The target was a dATP/dGTP diphosphohydrolase N-terminal domain-containing protein from Gammaproteobacteria: MTKLTGWQLIANERKRQIKEEGWSLSHDDQHGAGVLASAALCYRDASGPDSVMPHNWPWDATWWKPKSRERNLERAGALYQAAAEVAERAQEYRVRDDLREHVASCANLLDSILEIEAN

The starting design was a 64-residue minibinder: EEIRKEEAFLIYRVLVREVSKINPIYDGEARSLFEYLYEKGASPRKIYKYFLKFLRRVRERARR

This is the structural model for those sequences.
């Protein structure tokens, strides 16, 4: 598949983080929804591979690895999704729904960028 | 051109206001779309076109 939707791209990145980077459910729970959402925001705002690590980046600087705008948005969406899953497991359904809106925002932006680049 | 730049920012300001009315959490996303289009050299008409498409998707999402 050479043309994927923003939702599919985010879902693929979420699977990659779990499988290849060892991001288990208990690992996500230990960070918490707020930390994951903060990291997601940092990537959502990262314009490219030369983006400066923002002051609100929640982890060690060695984990700050911005890529293309597209890849950064995929990571942002995946991190928001992880945060939403943490909130769901904690039965914080309003927080979960707010975080899901952030995932949708990343997906919409990806769809927009892919459409613009195709033209 | 300075006139086209000012027109682009005016269009952005108007359209981001509509996004914020739906839910302010979309403000950052709207800014990111504008910056992407602007850095690509998109005309004000093209910025308006894609921003309206974005706004429609956000409105549809909010109704669900």
């Amino acid at each position: 598949m050479t043309k994927l939707t923003g939702w599919q791209l985010i879902a693929n990145e979420r699977k990659r983080q779990i499988k290849e980077e060892g991001w288990s459910l208990s690992h996500d729970d230990q960070h918490g929804a707020g930390v994951l959402a903060s990291a997601a925001l940092c990537y959502r705002d990262a314009s490219g591979p030369d983006s400066v690590m923002p002051h609100n980046w929640p982890w060690d600087a060695t984990w700050w690895k911005p890529k293309s705008r597209e890849r950064n948005l995929e990571r942002a969406g995946a991190l928001y999704q992880a945060a939403a899953e943490v909130a769901e497991r904690a039965q914080e359904y309003r927080v979960r729904d707010d975080l899901r809106e952030h995932v949708a925002s990343c997906a919409n932006l990806l769809d927009s960028i892919l459409e613009i680049e195709a033209n | 051109e300075e006139i086209r730049k000012e027109e682009a920012f005016l269009i952005y300001r108007v359209l981001v206001r509509e996004v914020s009315k739906i839910n302010p959490i979309y403000d950052g996303e709207a800014r990111s779309l504008f910056e992407y289009l602007y850095e690509k050299g998109a005309s004000p008409r093209k910025i308006y076109k894609y921003f309206l498409k974005f706004l429609r998707r956000v409105r549809e999402r909010a109704r669900r």

The site lay mainly along the target's last helix, from Glu101 to the terminal Asn119, where hydrophobic Leu109, Ile113 and Ile116 sat among polar and acidic residues. Target Arg44 flanked this stretch, and the binder covered it with its second and third helices. All structures and shifts in binding described here came from computation, and none from experiment. Each candidate carried changes to the binder, made on and compared with the best design so far, the baseline.

The first candidate was p.Ser32Arg + p.Arg61Glu. Binder Ser32, in the second helix, had rested on target Leu109, while Arg61, in the third, had touched target Ala104 and formed a salt bridge with Glu101. Predicted affinity decreased, and the starting design was retained. No reliable binding arrangement emerged. Repulsion was a plausible cause, since the changes put a positive charge near target Arg44 and a negative one near target Glu101.

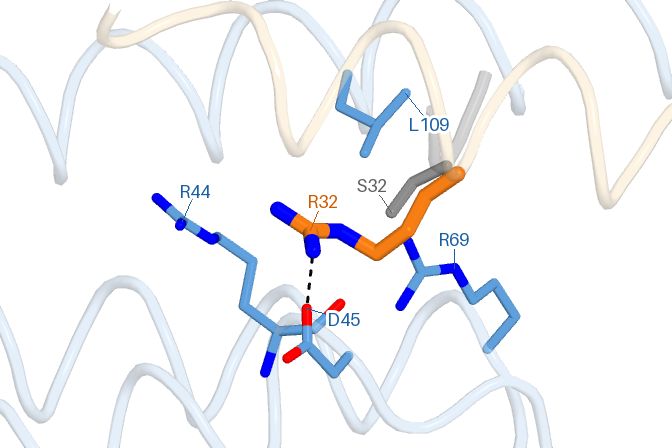
The p.Ser32Arg change beside target Arg44, Asp45, Arg69 and Leu109, with the old side chain gray, the new one orange and target residues blue. The close-ups each come from a single predicted structure, whose polar contacts are dashed; the text goes by what most predictions agree on, which may be fewer bonds.

Next came p.Ser32Asp + p.Lys46Arg, replacing the serine against target Leu109 and a third-helix lysine with no steady partner. Predicted affinity increased greatly, and this candidate became the baseline. Binder Asp32 formed salt bridges with target Arg44 and Arg69 despite the nearby Asp45, and binder Arg46 hydrogen-bonded to the target backbone at Ile116 and Asn119. Target Glu101 switched its hydrogen bond from binder Tyr26 to Asn23, and binder Lys53 lost its salt bridge to target Glu115. Matching the target's arginines with an acid probably helped, although neither change was tested alone.

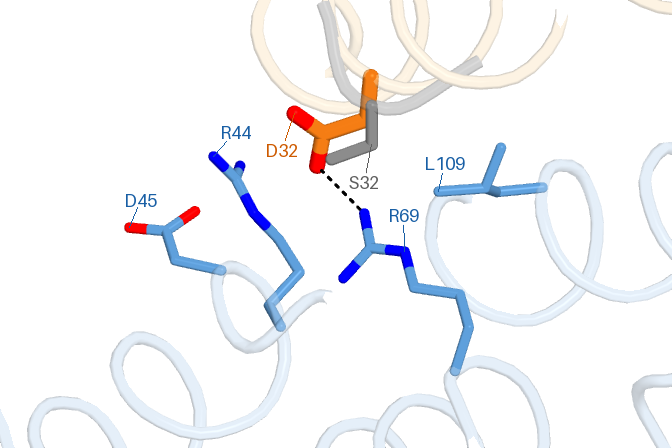
The p.Ser32Asp change with target Arg44, Asp45, Arg69 and Leu109.

In p.Tyr26Leu + p.Tyr36Ser, both changes fell in the second helix. Binder Tyr26 had lain on target Ala104 and Ser105, and binder Tyr36 had covered target Ile113 and Ile116 while hydrogen-bonding to Glu117. A large decrease in predicted affinity followed. The binder could not be placed with confidence, perhaps because the smaller side chains left too much of the target helix uncovered.

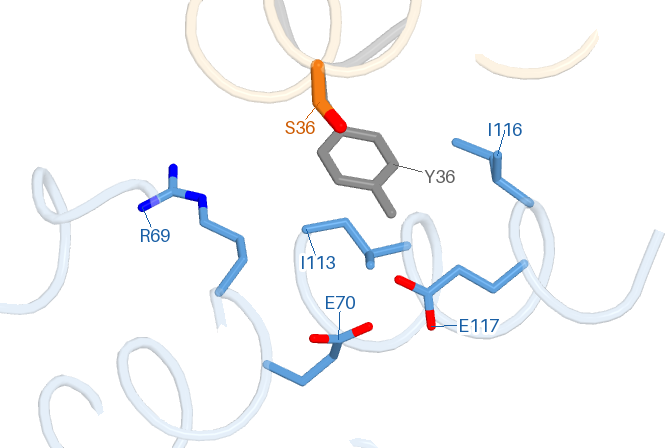
The p.Tyr36Ser change laid onto the baseline's pose, near target Ile113, Ile116 and Glu117.

The candidate p.Leu33Gln + p.Arg57Leu altered a leucine touching target Leu109 and Ser112, and a third-helix arginine that hydrogen-bonded to target Asn108 and Ser112 and paired with Glu115. Predicted affinity decreased sharply, and the modelled complex was uncertain. Both changes appeared to mismatch the surface, setting an amide against a hydrophobic residue and a hydrocarbon among polar ones.

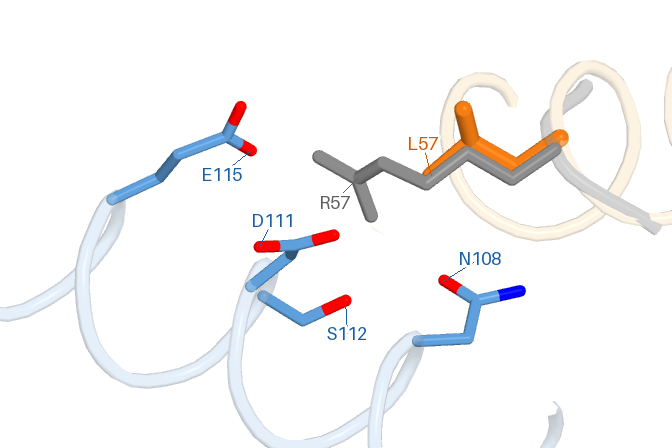
The p.Arg57Leu change superimposed on the baseline's pose, with target Asn108, Asp111, Ser112 and Glu115.

With p.Glu29Trp + p.Asp32Tyr, aromatic rings replaced acids in the second helix. Binder Glu29 had paired with target Arg44, hydrogen-bonded to Ser105 and touched Leu109, while binder Asp32 had bridged target Arg44 and Arg69. The result was a steep decrease in predicted affinity, with no trustworthy pose. Lost charge pairing, added bulk or both could have been responsible.

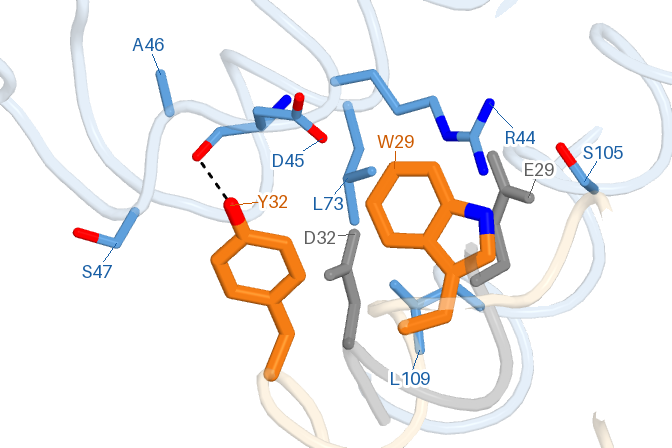
The p.Glu29Trp + p.Asp32Tyr changes among target Arg44, Asp45, Leu73, Ser105 and Leu109.

The pair p.Ile25Tyr + p.Glu29Ala changed a second-helix isoleucine lying against target Asp98, Glu101 and His102, along with the glutamate that engaged target Arg44, Ser105 and Leu109. Predicted affinity increased, and both changes were carried forward. Binder Tyr25 kept the isoleucine's contacts and added a hydrogen bond to target Asp98, while binder Ala29 still met target Ser105 and Leu109. Elsewhere, binder Tyr26 reached target Asn108 and binder Lys40 paired with target Glu117. These gains apparently outweighed any cost of losing the glutamate's polar bonds.

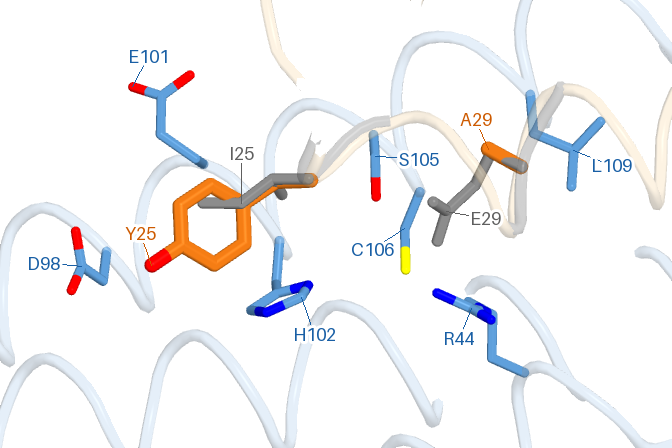
The p.Ile25Tyr + p.Glu29Ala changes with target Arg44, Asp98, Glu101, His102, Ser105 and Leu109.

In p.Lys40His + p.Arg57Lys, the outgoing lysine had paired with target Glu117, and the arginine had bonded to target Asn108, Ser112 and Glu115 while touching Asp111. Predicted affinity decreased. Binder His40 found no steady partner, and Lys57 formed a salt bridge with target Asp111 but lacked the arginine's hydrogen bonds. Lysine's single amino group probably could not span the partners reached by the broader guanidinium group, though the loss at binder position 40 may also have mattered.

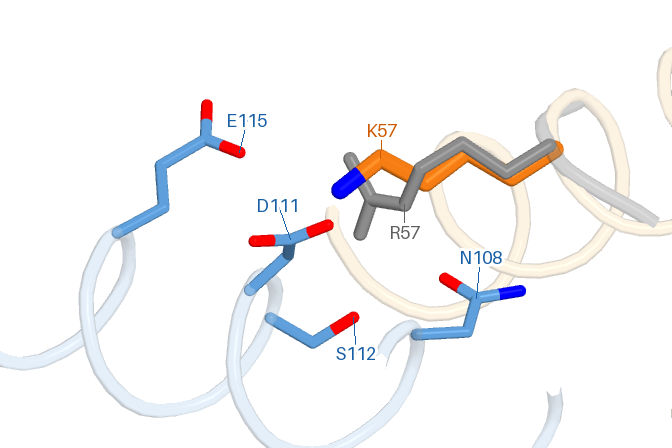
The p.Arg57Lys change facing target Asn108, Asp111, Ser112 and Glu115.

The changes p.Ala42Leu + p.Arg64Gln involved binder loop residues, neither in steady contact with the target. Predicted affinity decreased greatly. The new side chains made no steady contact either, so the interface offered no explanation. An effect on the binder's own fold was possible.

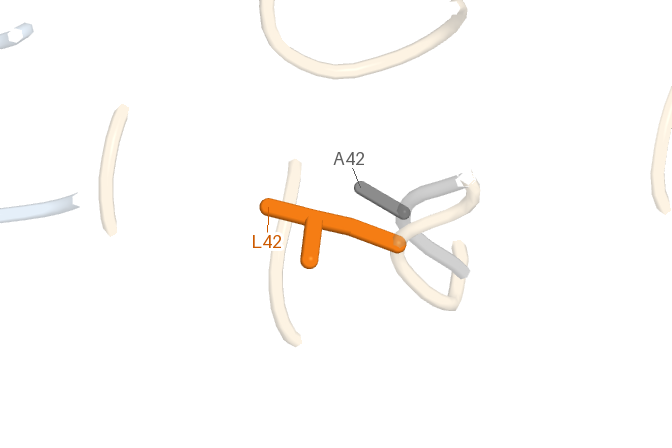
The p.Ala42Leu change, with no target residue close enough to be drawn.

The candidate p.Tyr25Phe + p.Ala29Val removed the hydroxyl from the ring bonded to target Asp98 and enlarged the alanine facing target Ser105 and Leu109. A decrease in predicted affinity resulted. Binder Phe25 preserved the ring's packing without the hydrogen bond, and Val29 additionally touched target Arg44. The backbone of binder Phe54 lost its hydrogen bond to target Asn108. The cost may have come from the missing hydroxyl or from valine, whose branched side chain suits helices less well than alanine's methyl group.

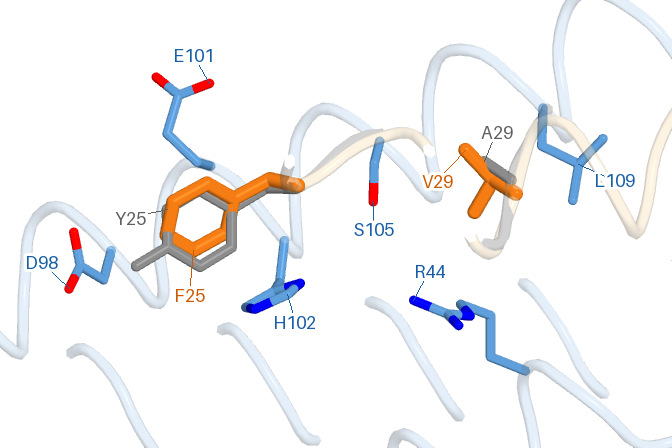
The p.Tyr25Phe + p.Ala29Val changes with target Arg44, Asp98, Glu101, His102, Ser105 and Leu109.

Both changes in p.Tyr50Val + p.Arg57Leu lay in the third helix. The tyrosine had covered target Glu115 and Ile116 and hydrogen-bonded to Asn119, and the arginine had engaged target Asn108, Asp111, Ser112 and Glu115. Predicted affinity decreased markedly, leaving the binder's placement unresolved. Shorter, nonpolar side chains presumably supplied neither the reach nor the hydrogen bonds this stretch favored.

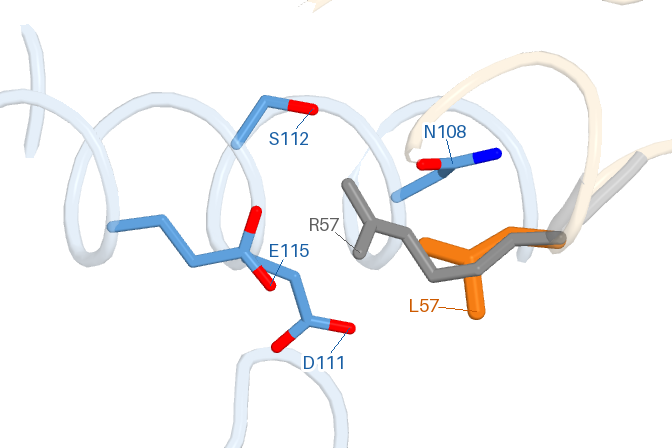
The p.Arg57Leu change overlaid on the baseline's pose, beside target Asn108, Asp111, Ser112 and Glu115.

The combination p.Ala29Leu + p.Tyr50His replaced the alanine against target Ser105 and Leu109 and the tyrosine against target Glu115, Ile116 and Asn119. There was a large decrease in predicted affinity, and no dependable contacts could be assigned. Leucine may have crowded a close approach between helices, and histidine may have been too short to stand in for tyrosine.

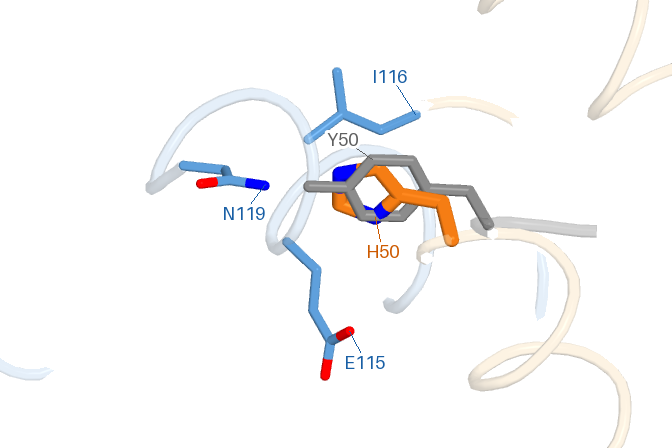
The p.Tyr50His change near target Glu115, Ile116 and Asn119.

In p.Lys5Pro + p.Val58Ile, the first-helix lysine had made no steady contact, and the third-helix valine had only grazed target Asn108. Predicted affinity increased, making this the new baseline. Binder Pro5 and Ile58 were no more engaged than their predecessors, but binder Tyr36 now packed against target Glu117, and binder Arg57 gained a salt bridge with target Asp111. The benefit was probably indirect, perhaps through a small adjustment of the helices, and could not be assigned to either change.

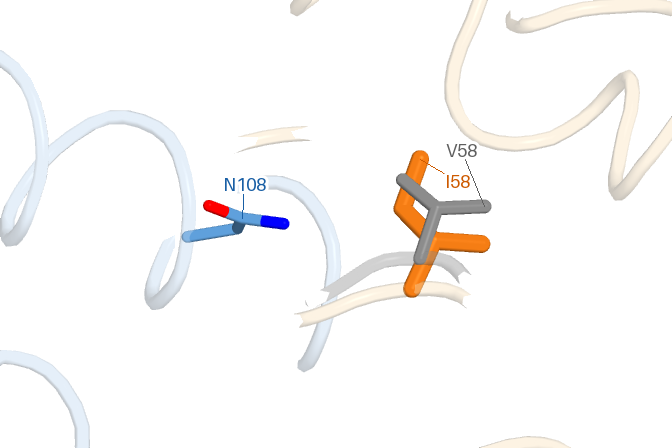
The p.Val58Ile change beside target Asn108.

The pair p.Val14Lys + p.Tyr26His exchanged a first-helix valine without a target partner and the tyrosine lying over target Ala104, Ser105 and Asn108. Predicted affinity decreased. Binder His26 kept target Ala104 and Ser105 but no longer reached Asn108, and binder Leu33 lost contact with target Leu109. The smaller ring likely covered the site less well, although the lysine could also have disturbed the binder's own packing.

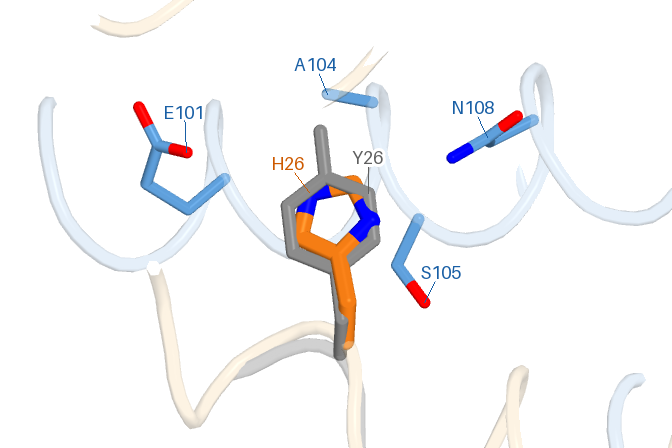
The p.Tyr26His change with target Glu101, Ala104, Ser105 and Asn108.

Of the third-helix tyrosines replaced in p.Tyr48Arg + p.Tyr50Val, only the second had steadily engaged the target, at Glu115, Ile116 and Asn119. This candidate showed a large decrease in predicted affinity. Binder Val50 retained only target Ile116, and farther away binder Asp32 lost target Arg44 and Leu109. Shortening the side chain at position 50 may have loosened the fit across the site.

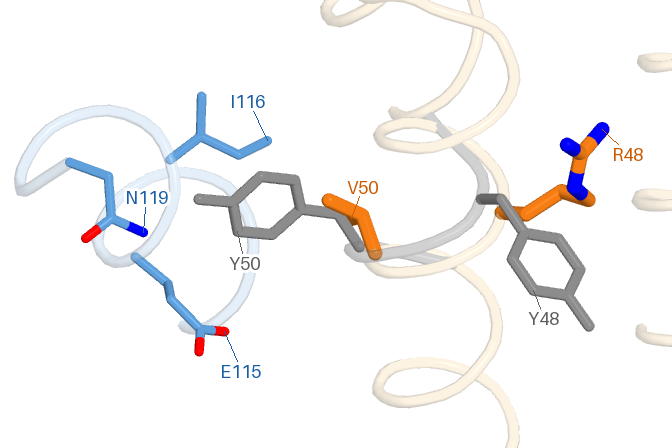
The p.Tyr48Arg + p.Tyr50Val changes with target Glu115, Ile116 and Asn119.

The candidate p.Lys21Ala + p.Leu37Ala trimmed a first-helix lysine with no steady contact and a second-helix leucine resting on target Ile116. Predicted affinity decreased. Binder Ala37 scarcely reached that isoleucine, which binder Lys40 now touched, and binder Leu33 came away from target Leu109. Thinner hydrophobic packing was the likely cost.

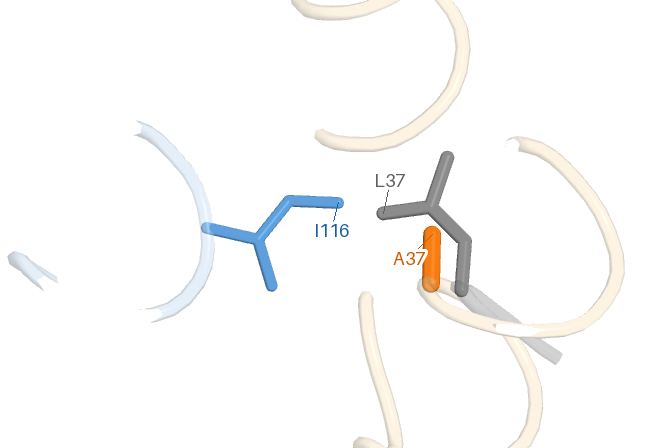
The p.Leu37Ala change next to target Ile116.

With p.Tyr26Thr + p.Arg57Gln, the changes fell on the ring covering target Ala104, Ser105 and Asn108 and the arginine bonded to target Asn108, Asp111, Ser112 and Glu115. Predicted affinity decreased steeply, and the bound arrangement was left in doubt. Threonine lacks the ring's surface and glutamine cannot form salt bridges, so either could have contributed.

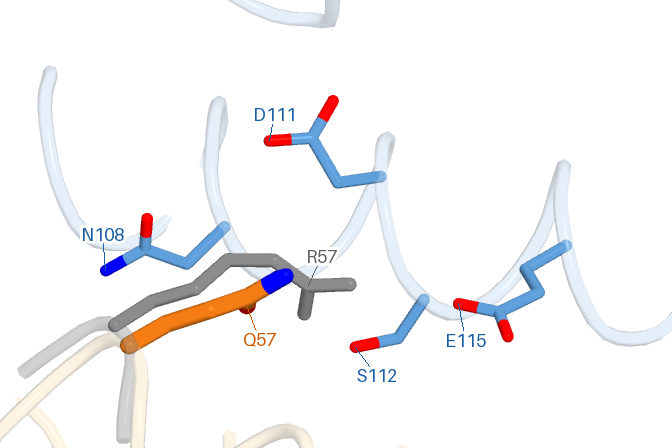
The p.Arg57Gln change among target Asn108, Asp111, Ser112 and Glu115.

The changes p.Phe54Lys + p.Ile58Pro sat a turn apart in the third helix. Binder Phe54 had met target Asn108 through packing and a backbone hydrogen bond, whereas binder Ile58 had only brushed it. A large decrease in predicted affinity came with an unreliable pose. Proline this far into a helix probably distorted it, and lysine was likely a poor substitute for the hydrophobic ring.

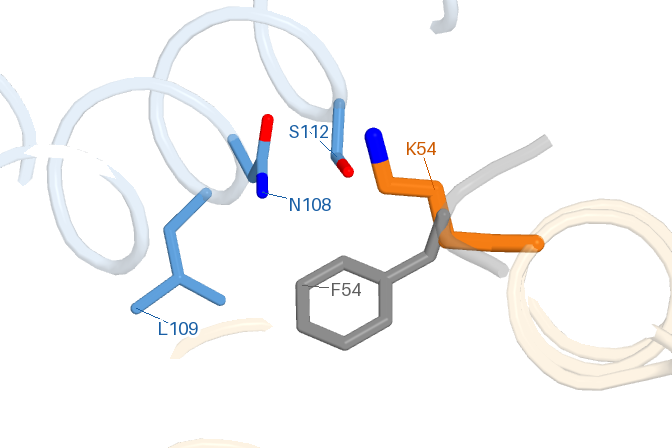
The p.Phe54Lys change with target Asn108, Leu109 and Ser112.

The combination p.Tyr26His + p.Tyr50Val altered tyrosines toward opposite ends of the site, one on target Ala104, Ser105 and Asn108, the other on target Glu115, Ile116 and Asn119. Predicted affinity decreased greatly. Binder His26 again fell short of target Asn108, and binder Val50 held only target Ile116. Every candidate with valine at position 50 had fared similarly, which pointed to that tyrosine's importance without isolating it.

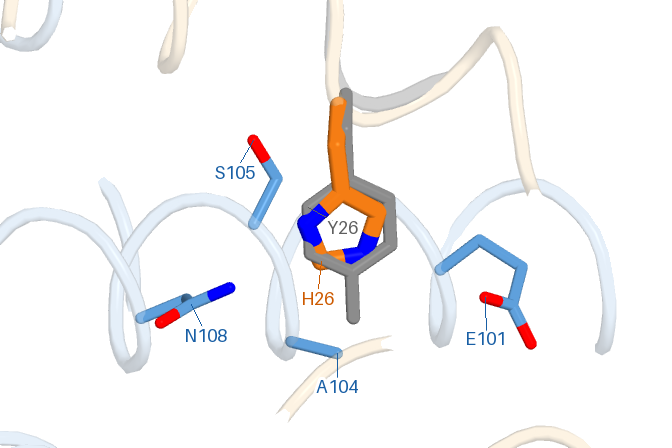
The p.Tyr26His change facing target Glu101, Ala104, Ser105 and Asn108.

In p.Gly28Lys + p.Leu37Ala, the second-helix glycine had made only glancing contact with target Arg44, and the leucine had rested on target Ile116. Predicted affinity decreased sharply. Binder Lys28 touched target Arg44 and paired with Asp45 but lay close to the like-charged Arg69, and binder Asp32 lost its salt bridge to target Arg44. Binder Ala37 again hardly reached the target. The decrease exceeded that of p.Lys21Ala + p.Leu37Ala, suggesting an added cost from positive charge beside the target's arginines.

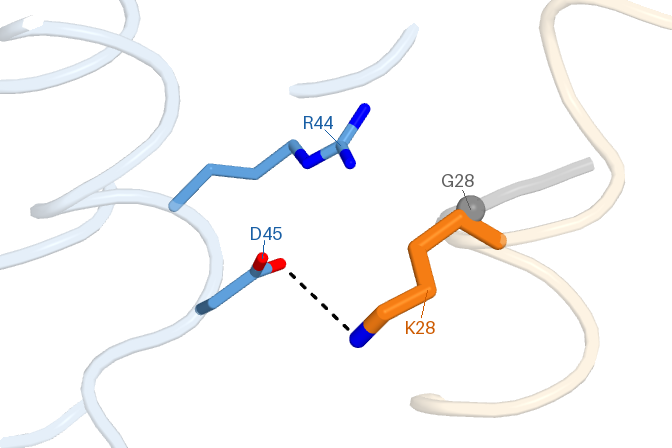
The p.Gly28Lys change near target Arg44 and Asp45.

The best design overall carried p.Lys5Pro + p.Ile25Tyr + p.Glu29Ala + p.Ser32Asp + p.Lys46Arg + p.Val58Ile. Its interface was modelled with confidence, and its predicted affinity was greatly increased over that of the starting design.

Its sequence was: EEIRPEEAFLIYRVLVREVSKINPYYDGAARDLFEYLYEKGASPRRIYKYFLKFLRRIRERARR

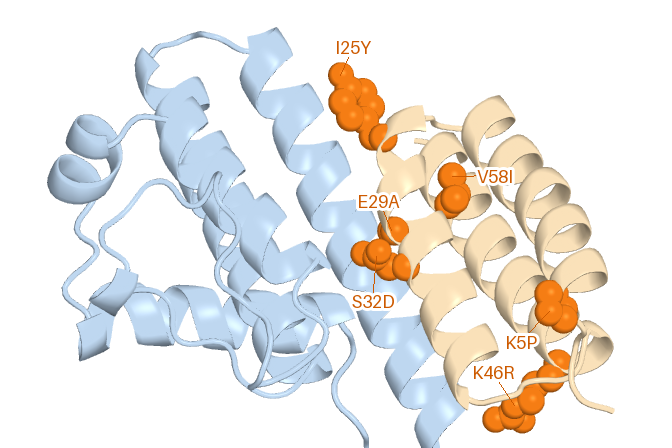
The whole final complex, with the target pale blue, the binder pale orange and the side chains that differ from the start as orange spheres.

Because changes came in pairs, preferences at single positions remained inferences. The predictions favored a binder that covered target Leu109, Ile113 and Ile116 with large hydrophobic or aromatic side chains, supplied by its Leu33, Tyr36, Leu37 and Tyr50. The tyrosines also hydrogen-bonded to target Glu117 and Asn119. Binder Tyr26 and Phe54 set rings against target Asn108, and a small binder Ala29 fitted over target Ser105 and Leu109.

Around this packing, the predictions favored complementary polar groups: tyrosine at binder position 25 for target Asp98, aspartate at 32 for target Arg44 and Arg69, and arginine at 57 for target Asn108, Asp111, Ser112 and Glu115. Binder Lys40 and Arg61 added positive charge opposite target Glu117 and Glu101, whereas the contacts of binder Arg46 did not persist in the final model. The predictions argued against placing positive charge near the target's arginines, enlarging binder Ala29, shrinking the interface tyrosines or Leu37, replacing Arg57, or putting proline within the third helix. They also gave no grounds for treating residues outside the interface as free to change.